The target is the HigA family addiction module antidote protein.

Target sequence: MRKLKPVTPGELLREEFLIPMGLTQYGLAKEIGVPAQRIGDIVGGKRAITADTDLRLCRFFGLSNGYWLRAQAAYDTEVAEEALAKTLAKIRPWAGVPTHAGSRA

Starting nanobody (VHH) sequence: EVQLVESGGGLVQPGGSLRLSCAASGFSIFYSAGIGWVRRAPGKGEELVAYINPLAEVTDYADSVKGRFTISADISKNTAYLQMNSLRVEDTAVYYCAKGLFFRRNDYSHWGQGTLVTVSS

In silico complex, binder last:
């Protein structure tokens, strides 16, 4: 099955929040009290989400804390998984590790 | 292109169970404004039955189905599910899977074709 392209937190911010709301990067930066370049770098995929930025965005948008950190982790994991496929195949799972947890299979 | 394909509908007796599936393509459920299950019964309007946004850690249900229906998502399969237990005749409807709009929670940008659930003896 062809996988969907990984989505950066910045892409998520622009496509699902800024554009639909008609909110500029500058306007967002002003509302959450950060330099505009921070928002621009995040949207451009040049800057990772930190806890500081996550909390500010979550407060502003009314999201549960960690929303943007979870998006960042998903992106990073998805990209790394592809890049490390051969390396991971050489790592032998510990013998007592369950084959799956059931709820996230 | 965004597509949503429902499956799992059918005829079932009162008290029975069904599981509906919503296979999404062209977007990631995880990176979306969420997935809703909406039903339309003859002579009635649309009712949002269940909603899930995994990234936001939000689930919500209509009062009419709380305790009986469970929404879930399998991110690796890009599929949402609606487990329907203790079904009643009034649950008879066409069930649609829909992709949400974050700031228009009453609006959905894309809809599936629907799957019919009939509950009768």
């Amino acid at each position: 099955m062809r996988k969907l392209k990984p989505v950066t937190p910045g892409e998520l911010l622009r496509e699902e929040f800024l554009i639909p709301m008609g909110l500029t990067q500058y306007g967002l930066a002003k509302e959450i009290g950060v330099p505009a370049q921070r928002i621009g770098d995040i949207v451009g995929g040049k800057r990772a989400i930190t806890a500081d930025t996550d909390l500010r965005l979550c407060r502003f948008f009314g999201l549960s804390n960690g929303y943007w950190l979870r998006a960042q982790a998903a992106y990073d994991t998805e990209v790394a998984e592809e890049a490390l496929a051969k390396t991971l195949a050489k790592i032998r799972p510990w013998a007592g590790v369950p084959t799956h947890a059931g709820s996230r299979a | 292109e965004v597509q949503l394909v429902e499956s799992g509908g059918g005829l079932v007796q009162p008290g029975g169970s069904l599981r509906l599936s919503c296979a999404a393509s062209g977007f990631s459920i995880f990176y979306s404004a969420g997935i809703g299950w909406v039903r339309r019964a003859p002579g009635k309007g649309e009712e949002l039955v269940a909603y899930i946004n995994p990234l936001a850690e939000v689930t919500d249900y209509a009062d009419s189905v709380k305790g009986r229906f469970t929404i879930s998502a399998d991110i690796s399969k890009n599929t949402a599910y609606l487990q329907m237990n203790s079904l009643r005749v009034e649950d008879t409807a066409v069930y649609y899977c829909a992709k949400g709009l974050f700031f228009r929670r009453n609006d959905y940008s894309h809809w599936g074709q629907g799957t019919l659930v009939t509950v009768s003896s």

Every structure and binding effect described here is a computer prediction, not a measurement.

## Round 1

Problem: Binder F27, in CDR1, only brushes target L4, and binder F102, in CDR3, has no consistent partner. What does F27V/F102Y do?

Solution: The pair is expected to hurt and is dropped. Neither new residue gains a contact. Binder Y31 adds a hydrogen bond to target E78, while binder F103 stops packing against target F17, so the cost may be indirect.

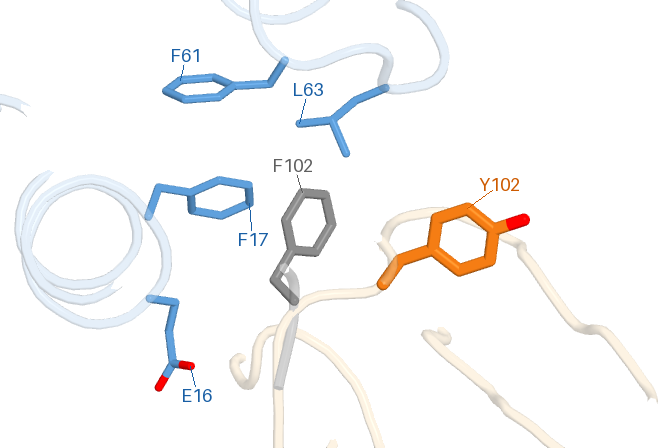
F102Y near target E16, F17, F61 and L63, with the old side chain gray, the new one orange and target residues blue. Dashes in these pictures mark polar contacts in a single prediction; a bond that most other predictions lack is treated as absent in the text.

## Round 2

Problem: Binder F103, in CDR3, rests against target F17. How does the smaller side chain of F103V fare?

Solution: It is predicted to be neutral, so the starting design stays. Valine meets target P20 and M21 instead, perhaps trading one hydrophobic contact for a comparable one.

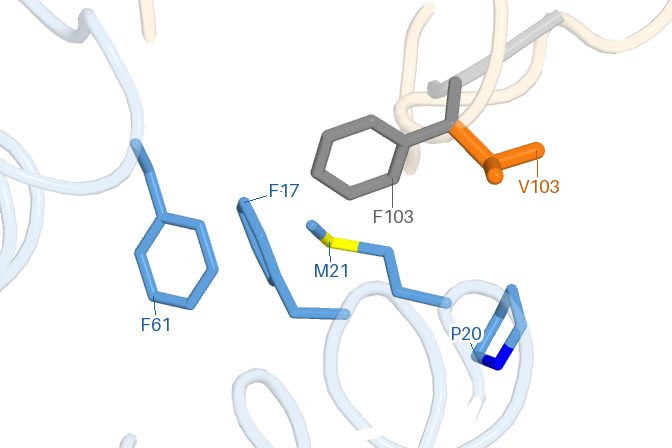
F103V with target F17, P20, M21 and F61.

## Round 3

Problem: Binder L55, in CDR2, nestles against target Y67, R70 and A71, its backbone hydrogen-bonding to R70. Binder K99, in CDR3, forms a salt bridge with target E16. What follows from L55Y/K99I?

Solution: This is predicted to be strongly deleterious and is discarded. No reliable binding arrangement emerges. Tyrosine may crowd the target helix, and isoleucine cannot form a salt bridge, but their effects cannot be separated.

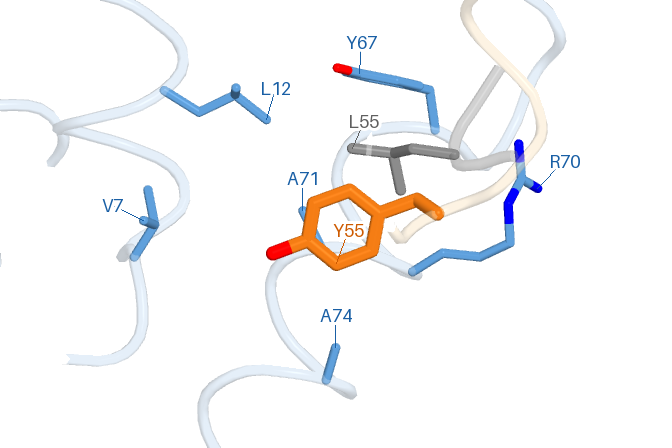
L55Y beside target Y67, R70 and A71.

## Round 4

Problem: In the binder's CDR1, F30 contacts target A74 and S32 grazes target E16, while binder F102 has no stable contact. How does F30Y/S32R/F102N compare?

Solution: The combination is expected to hurt, and the starting design remains. Binder Y30 keeps the A74 contact and N102 stays unengaged. Binder R32 reaches target V7, E11, E15 and E16, forming salt bridges with E11 and E16. These attractive-looking contacts do not explain the decline.

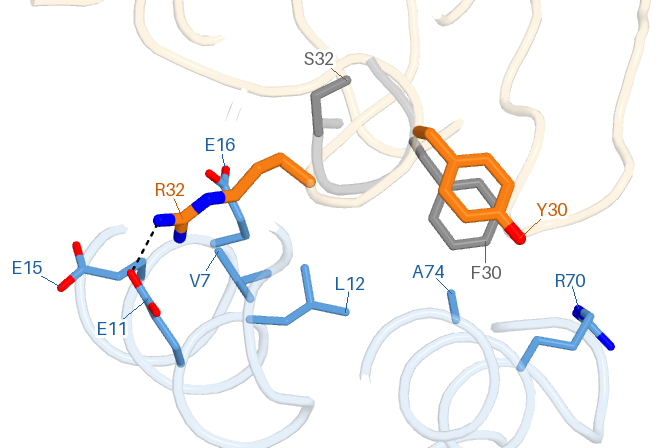
S32R and F30Y with target V7, E11, E15, E16 and A74.

## Round 5

Problem: Binder A33 (CDR1) lightly touches target E16, binder E57 (CDR2) lies against target R70 in a salt bridge, and binder D107 (CDR3) has no regular partner. What is the effect of A33S/E57L/D107F?

Solution: Predicted to be beneficial, this becomes the best design so far. Binder S33 hydrogen-bonds to target E16 through both backbone and side chain. Binder L57 still lies against target R70, without the salt bridge, and binder F107 finds no partner. A hydroxyl suits an acidic neighbor and may explain the gain, though no substitution is tested alone.

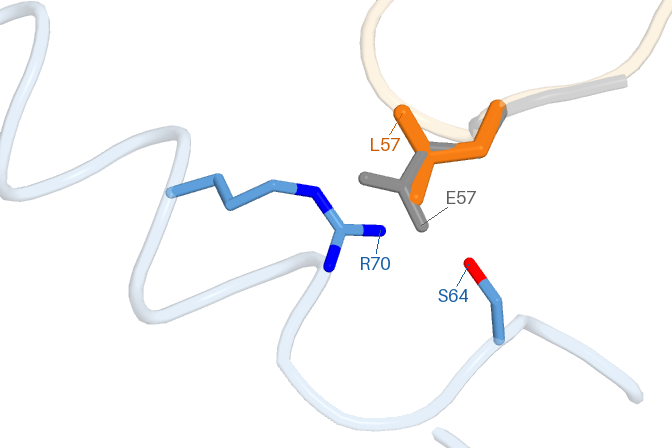
E57L with target S64 and R70.

## Round 6

Problem: Binder Y31, in CDR1, now sits against target V7 and A74, while binder S32 skims target E16 and Y67. What does Y31V/S32V do?

Solution: It is expected to hurt badly and is not kept. Binder V31 retains only target V7, binder V32 loses touch, and the backbone bond from binder S33 to target E16 disappears. Valine probably lacks the reach of the tyrosine ring, and adjacent branched residues may also distort the loop.

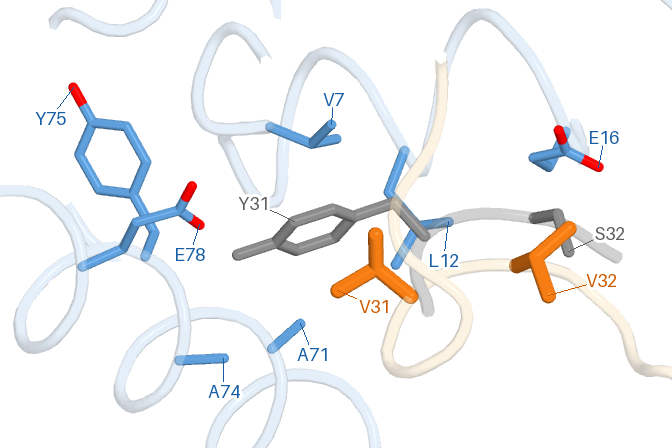
Y31V/S32V near target V7, E16, A74 and Y75.

## Round 7

Problem: Binder F27 grazes target L4, and binder L55 contacts target Y67, R70 and A71, with a backbone hydrogen bond to R70. How does F27T/L55P fare?

Solution: The pair is predicted to be highly deleterious and is set aside. The nanobody can no longer be placed with confidence. Proline restricts the backbone and lacks an amide hydrogen, so it plausibly disrupts CDR2, although F27T may contribute.

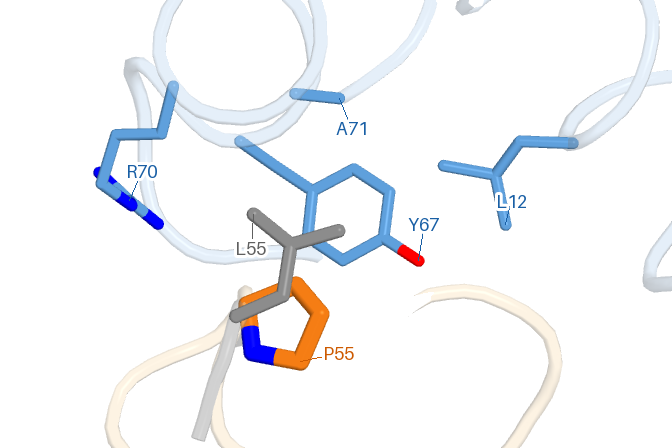
L55P overlaid on the earlier design's pose, with target L12, Y67, R70 and A71.

## Round 8

Problem: Binder Y31 contacts target V7 and A74. Binder L55 and L57 share target R70, with L55 also meeting target Y67 and A71. What comes of Y31F/L55W/L57Y?

Solution: These substitutions are expected to hurt severely, and none is retained. The modelled complex is too uncertain to read. Larger rings may overfill the space along the target helix, and losing the Y31 hydroxyl could add to the cost.

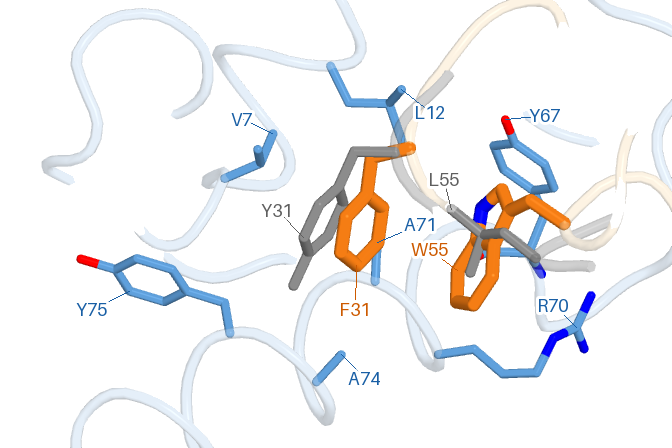
L55W and Y31F with target V7, Y67, R70, A71 and A74.

## Round 9

Problem: Binder F27 brushes target L4, binder F30 leans on target A74, and binder K99 pairs with target E16. What does F27W/F30Y/K99E do?

Solution: A strongly deleterious effect is predicted, so the best design so far stands. No dependable pose is found. K99E would replace attraction to target E16 with repulsion, a likely cause, but the aromatic changes cannot be ruled out.

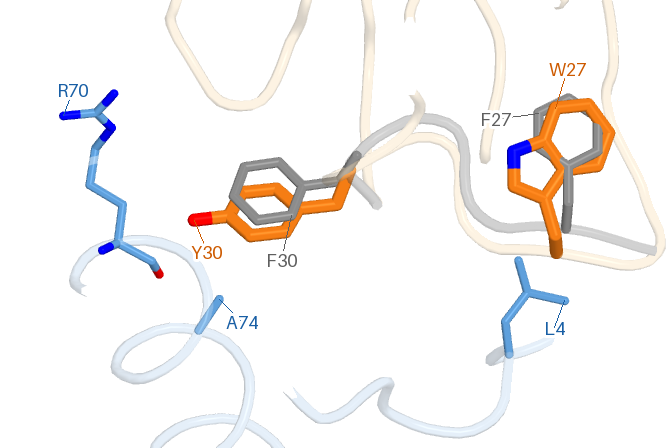
F27W and F30Y overlaid on the earlier design's pose, with target L4, R70 and A74.

## Round 10

Problem: Binder S32 skims target E16 and Y67, binder L55 fits against target Y67, R70 and A71, and binder R104 (CDR3) just reaches target F61. How does S32I/L55Y/R104M compare?

Solution: It is expected to hurt greatly and is dropped. Its placement on the target is unresolved. Every variant replacing binder L55 shares this result, suggesting a close fit for leucine, though each carries other substitutions.

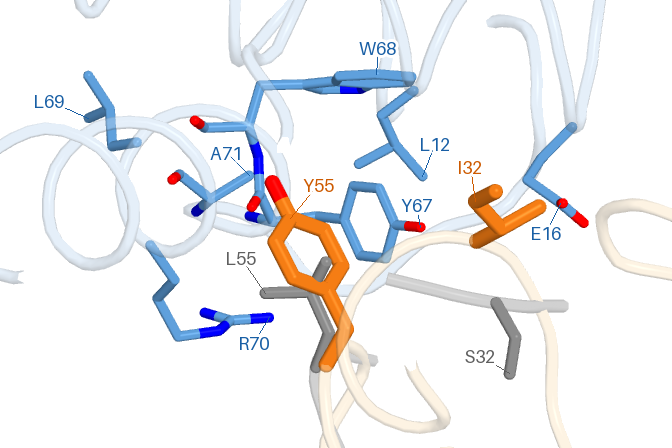
L55Y and S32I overlaid on the earlier design's pose, with target E16, Y67, R70 and A71.

## Round 11

Problem: Binder Y31 contacts target V7 and A74, binder S32 grazes target E16 and Y67, and binder F102 now rests on target P20 and M21. What follows from Y31R/S32D/F102P?

Solution: The set is predicted to be very deleterious and is discarded. No trustworthy interface remains. Possible causes include removing aromatic rings from hydrophobic surfaces and placing aspartate near the like-charged target E16.

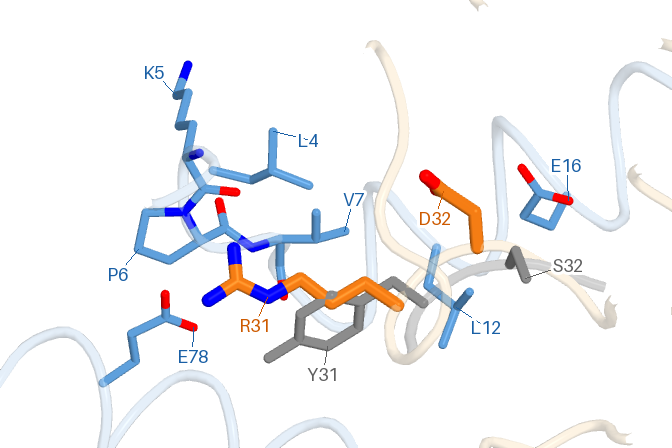
Y31R and S32D overlaid on the earlier design's pose, with target P6, V7, E16 and E78.

## Round 12

Problem: Binder F103 now lies against target F17, L63 and Y67. What happens when F103G removes its side chain?

Solution: The substitution is expected to help and joins the best design so far. Glycine only brushes those residues. Binder Y31 gains contact with target P6 and hydrogen bonds to target E78 and the A74 backbone, while binder S33 loses its backbone bond to target E16. Less bulk or a more flexible loop may let the nanobody settle better elsewhere.

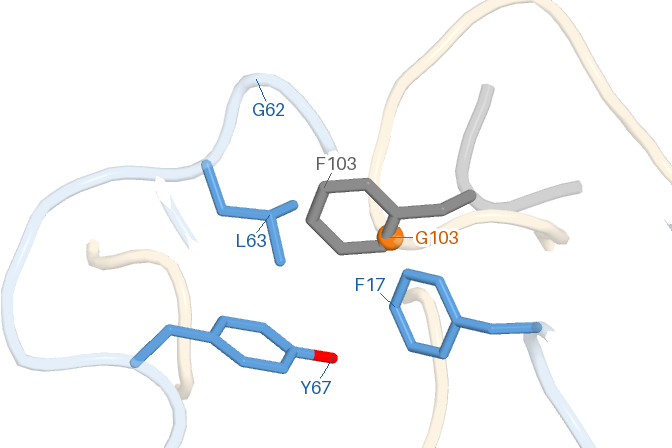
F103G with target F17, G62, L63 and Y67.

## Round 13

Problem: The backbone of binder S32 now hydrogen-bonds to target Y67. What does S32K do?

Solution: Lysine is predicted to be deleterious, so serine stays. Binder K32 touches target V7 instead, and binder Y31 loses its contact with target P6 and its bond to the target Y75 backbone. A long side chain here seems to unsettle the neighboring tyrosine.

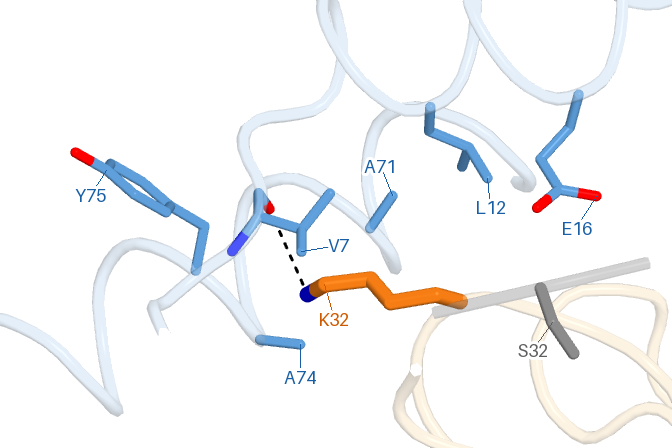
S32K near target V7, L12, E16 and Y75.

## Round 14

Problem: Binder A56, in CDR2, touches target Y67 and hydrogen-bonds through its backbone to target S64. Binder G103 skims target F17, L63 and Y67. How does A56E/G103I fare?

Solution: The pair is expected to hurt substantially and is not carried forward. Binder E56 adds packing with target L63 and S64 and further bonds to S64, and binder S33 and L101 gain contact with target F17. However, binder I103 has no lasting partner, and binder F102 loses its backbone bond to target E16 and its contact with target P20. Isoleucine may displace CDR3, or burying glutamate may be costly.

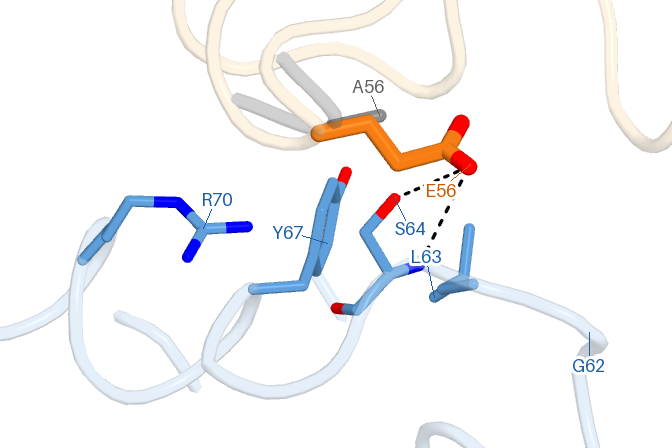
A56E with target L63, S64 and Y67.

## Round 15

Problem: Binder L57 lies along target R70, and binder L101, in CDR3, contacts target P20. What is the effect of L57F/L101V?

Solution: It is predicted to be deleterious, and both leucines remain. The new residues keep the same partners, so the contacts offer no explanation.

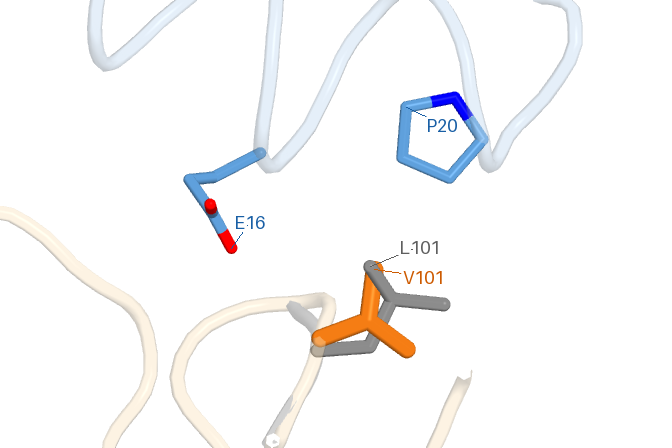
L101V with target E16 and P20.

## Round 16

Problem: Binder G103 lightly touches target F17, L63 and Y67. What does the methyl group of G103A do?

Solution: It is expected to make little difference, and glycine is kept. Alanine packs against target F17 and Y67 without a clear gain, suggesting that small size matters more here than glycine's flexibility.

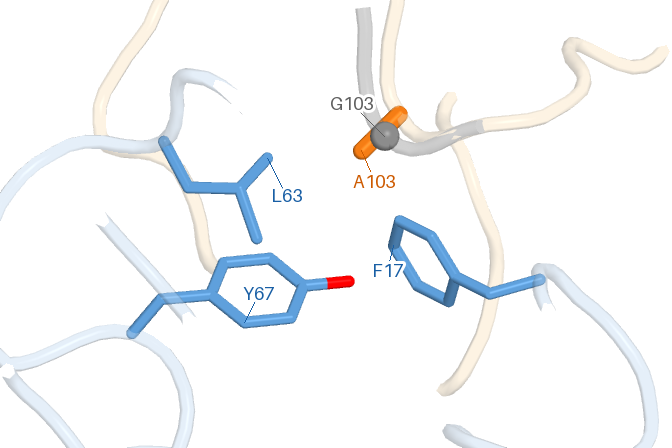
G103A with target F17, L63 and Y67.

## Round 17

Problem: Binder R104 makes glancing contact with target F61. How does R104K compare?

Solution: The swap is predicted to be neutral, leaving arginine in place. Lysine hydrogen-bonds to the target F61 backbone and touches target G62, while binder K77 meets target M1. Either long, positive side chain appears to serve.

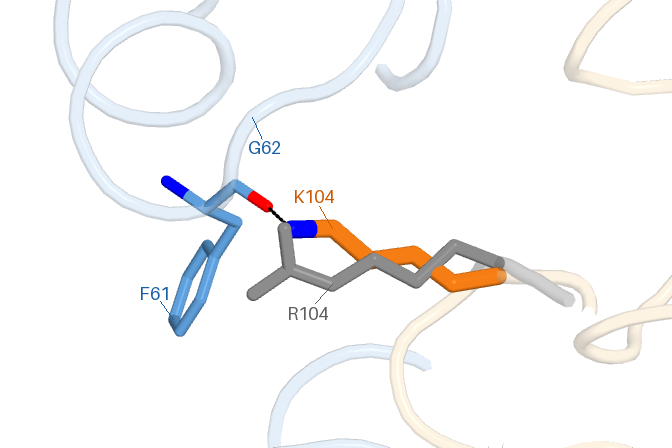
R104K with target F61 and G62.

## Round 18

Problem: Binder G26, in CDR1, has no consistent partner. Binder F102 rests on target P20 and M21 and shares a backbone-to-backbone hydrogen bond with target E16. What does G26V/F102Y do?

Solution: The pair is expected to help and is kept. Binder V26 grazes target L4. Binder Y102 preserves the old contacts, adds target F17 and hydrogen-bonds to the target P20 backbone. Its hydroxyl may explain the gain, though G26V could contribute. In round 1, F102Y comes with F27V and a bulky binder F103 and finds no partner, so context probably matters.

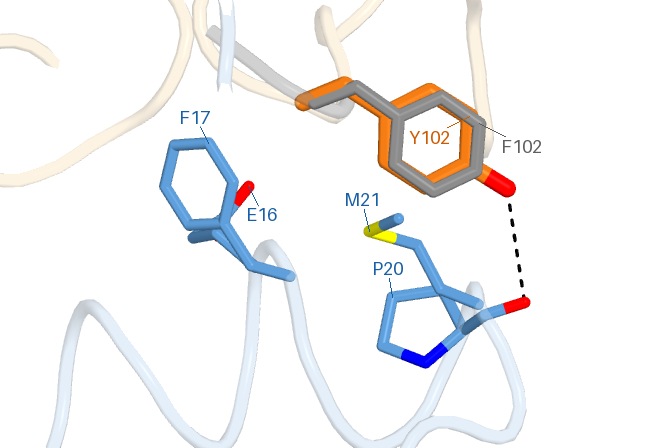
F102Y with target E16, F17, P20 and M21.

## What the predictions favor

The overall best design carries G26V/A33S/E57L/F102Y/F103G/D107F. Together these substitutions are predicted to be strongly beneficial relative to the start, and the interface is modelled with confidence.

Final sequence: EVQLVESGGGLVQPGGSLRLSCAASVFSIFYSSGIGWVRRAPGKGEELVAYINPLALVTDYADSVKGRFTISADISKNTAYLQMNSLRVEDTAVYYCAKGLYGRRNFYSHWGQGTLVTVSS

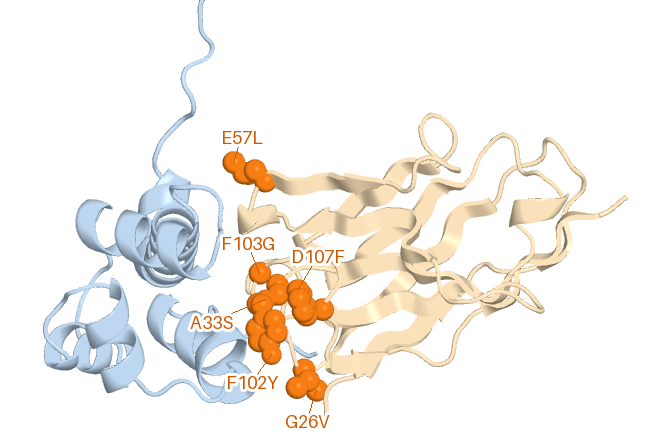
The final complex, with the target pale blue, the binder pale orange and side chains that differ from the start as orange spheres.

Along the target helix spanning Y67 to E78, the predictions favor aromatic residues in CDR1 and aliphatic ones in CDR2. Binder F30 covers target A74, while binder Y31 lies against target P6, V7, A74 and Y75 and hydrogen-bonds to E78. Binder L55, A56 and L57 fit around target Y67, R70 and A71, with backbone bonds to target S64 and R70.

Target E16 is best served by a positive charge and a hydroxyl, from binder K99 and S33. The hydrophobic target patch of F17, P20 and M21 suits binder L101 and Y102, with glycine or alanine at 103. Arginine or lysine at binder position 104 can bond to the target F61 backbone.

The predictions disfavor a long side chain at binder position 32. On evidence from combined substitutions only, they also disfavor rings at 55, loss of the tyrosine at 31 and loss of the positive charge at 99. Extra contacts alone do not ensure better predicted binding, especially when they disturb existing ones.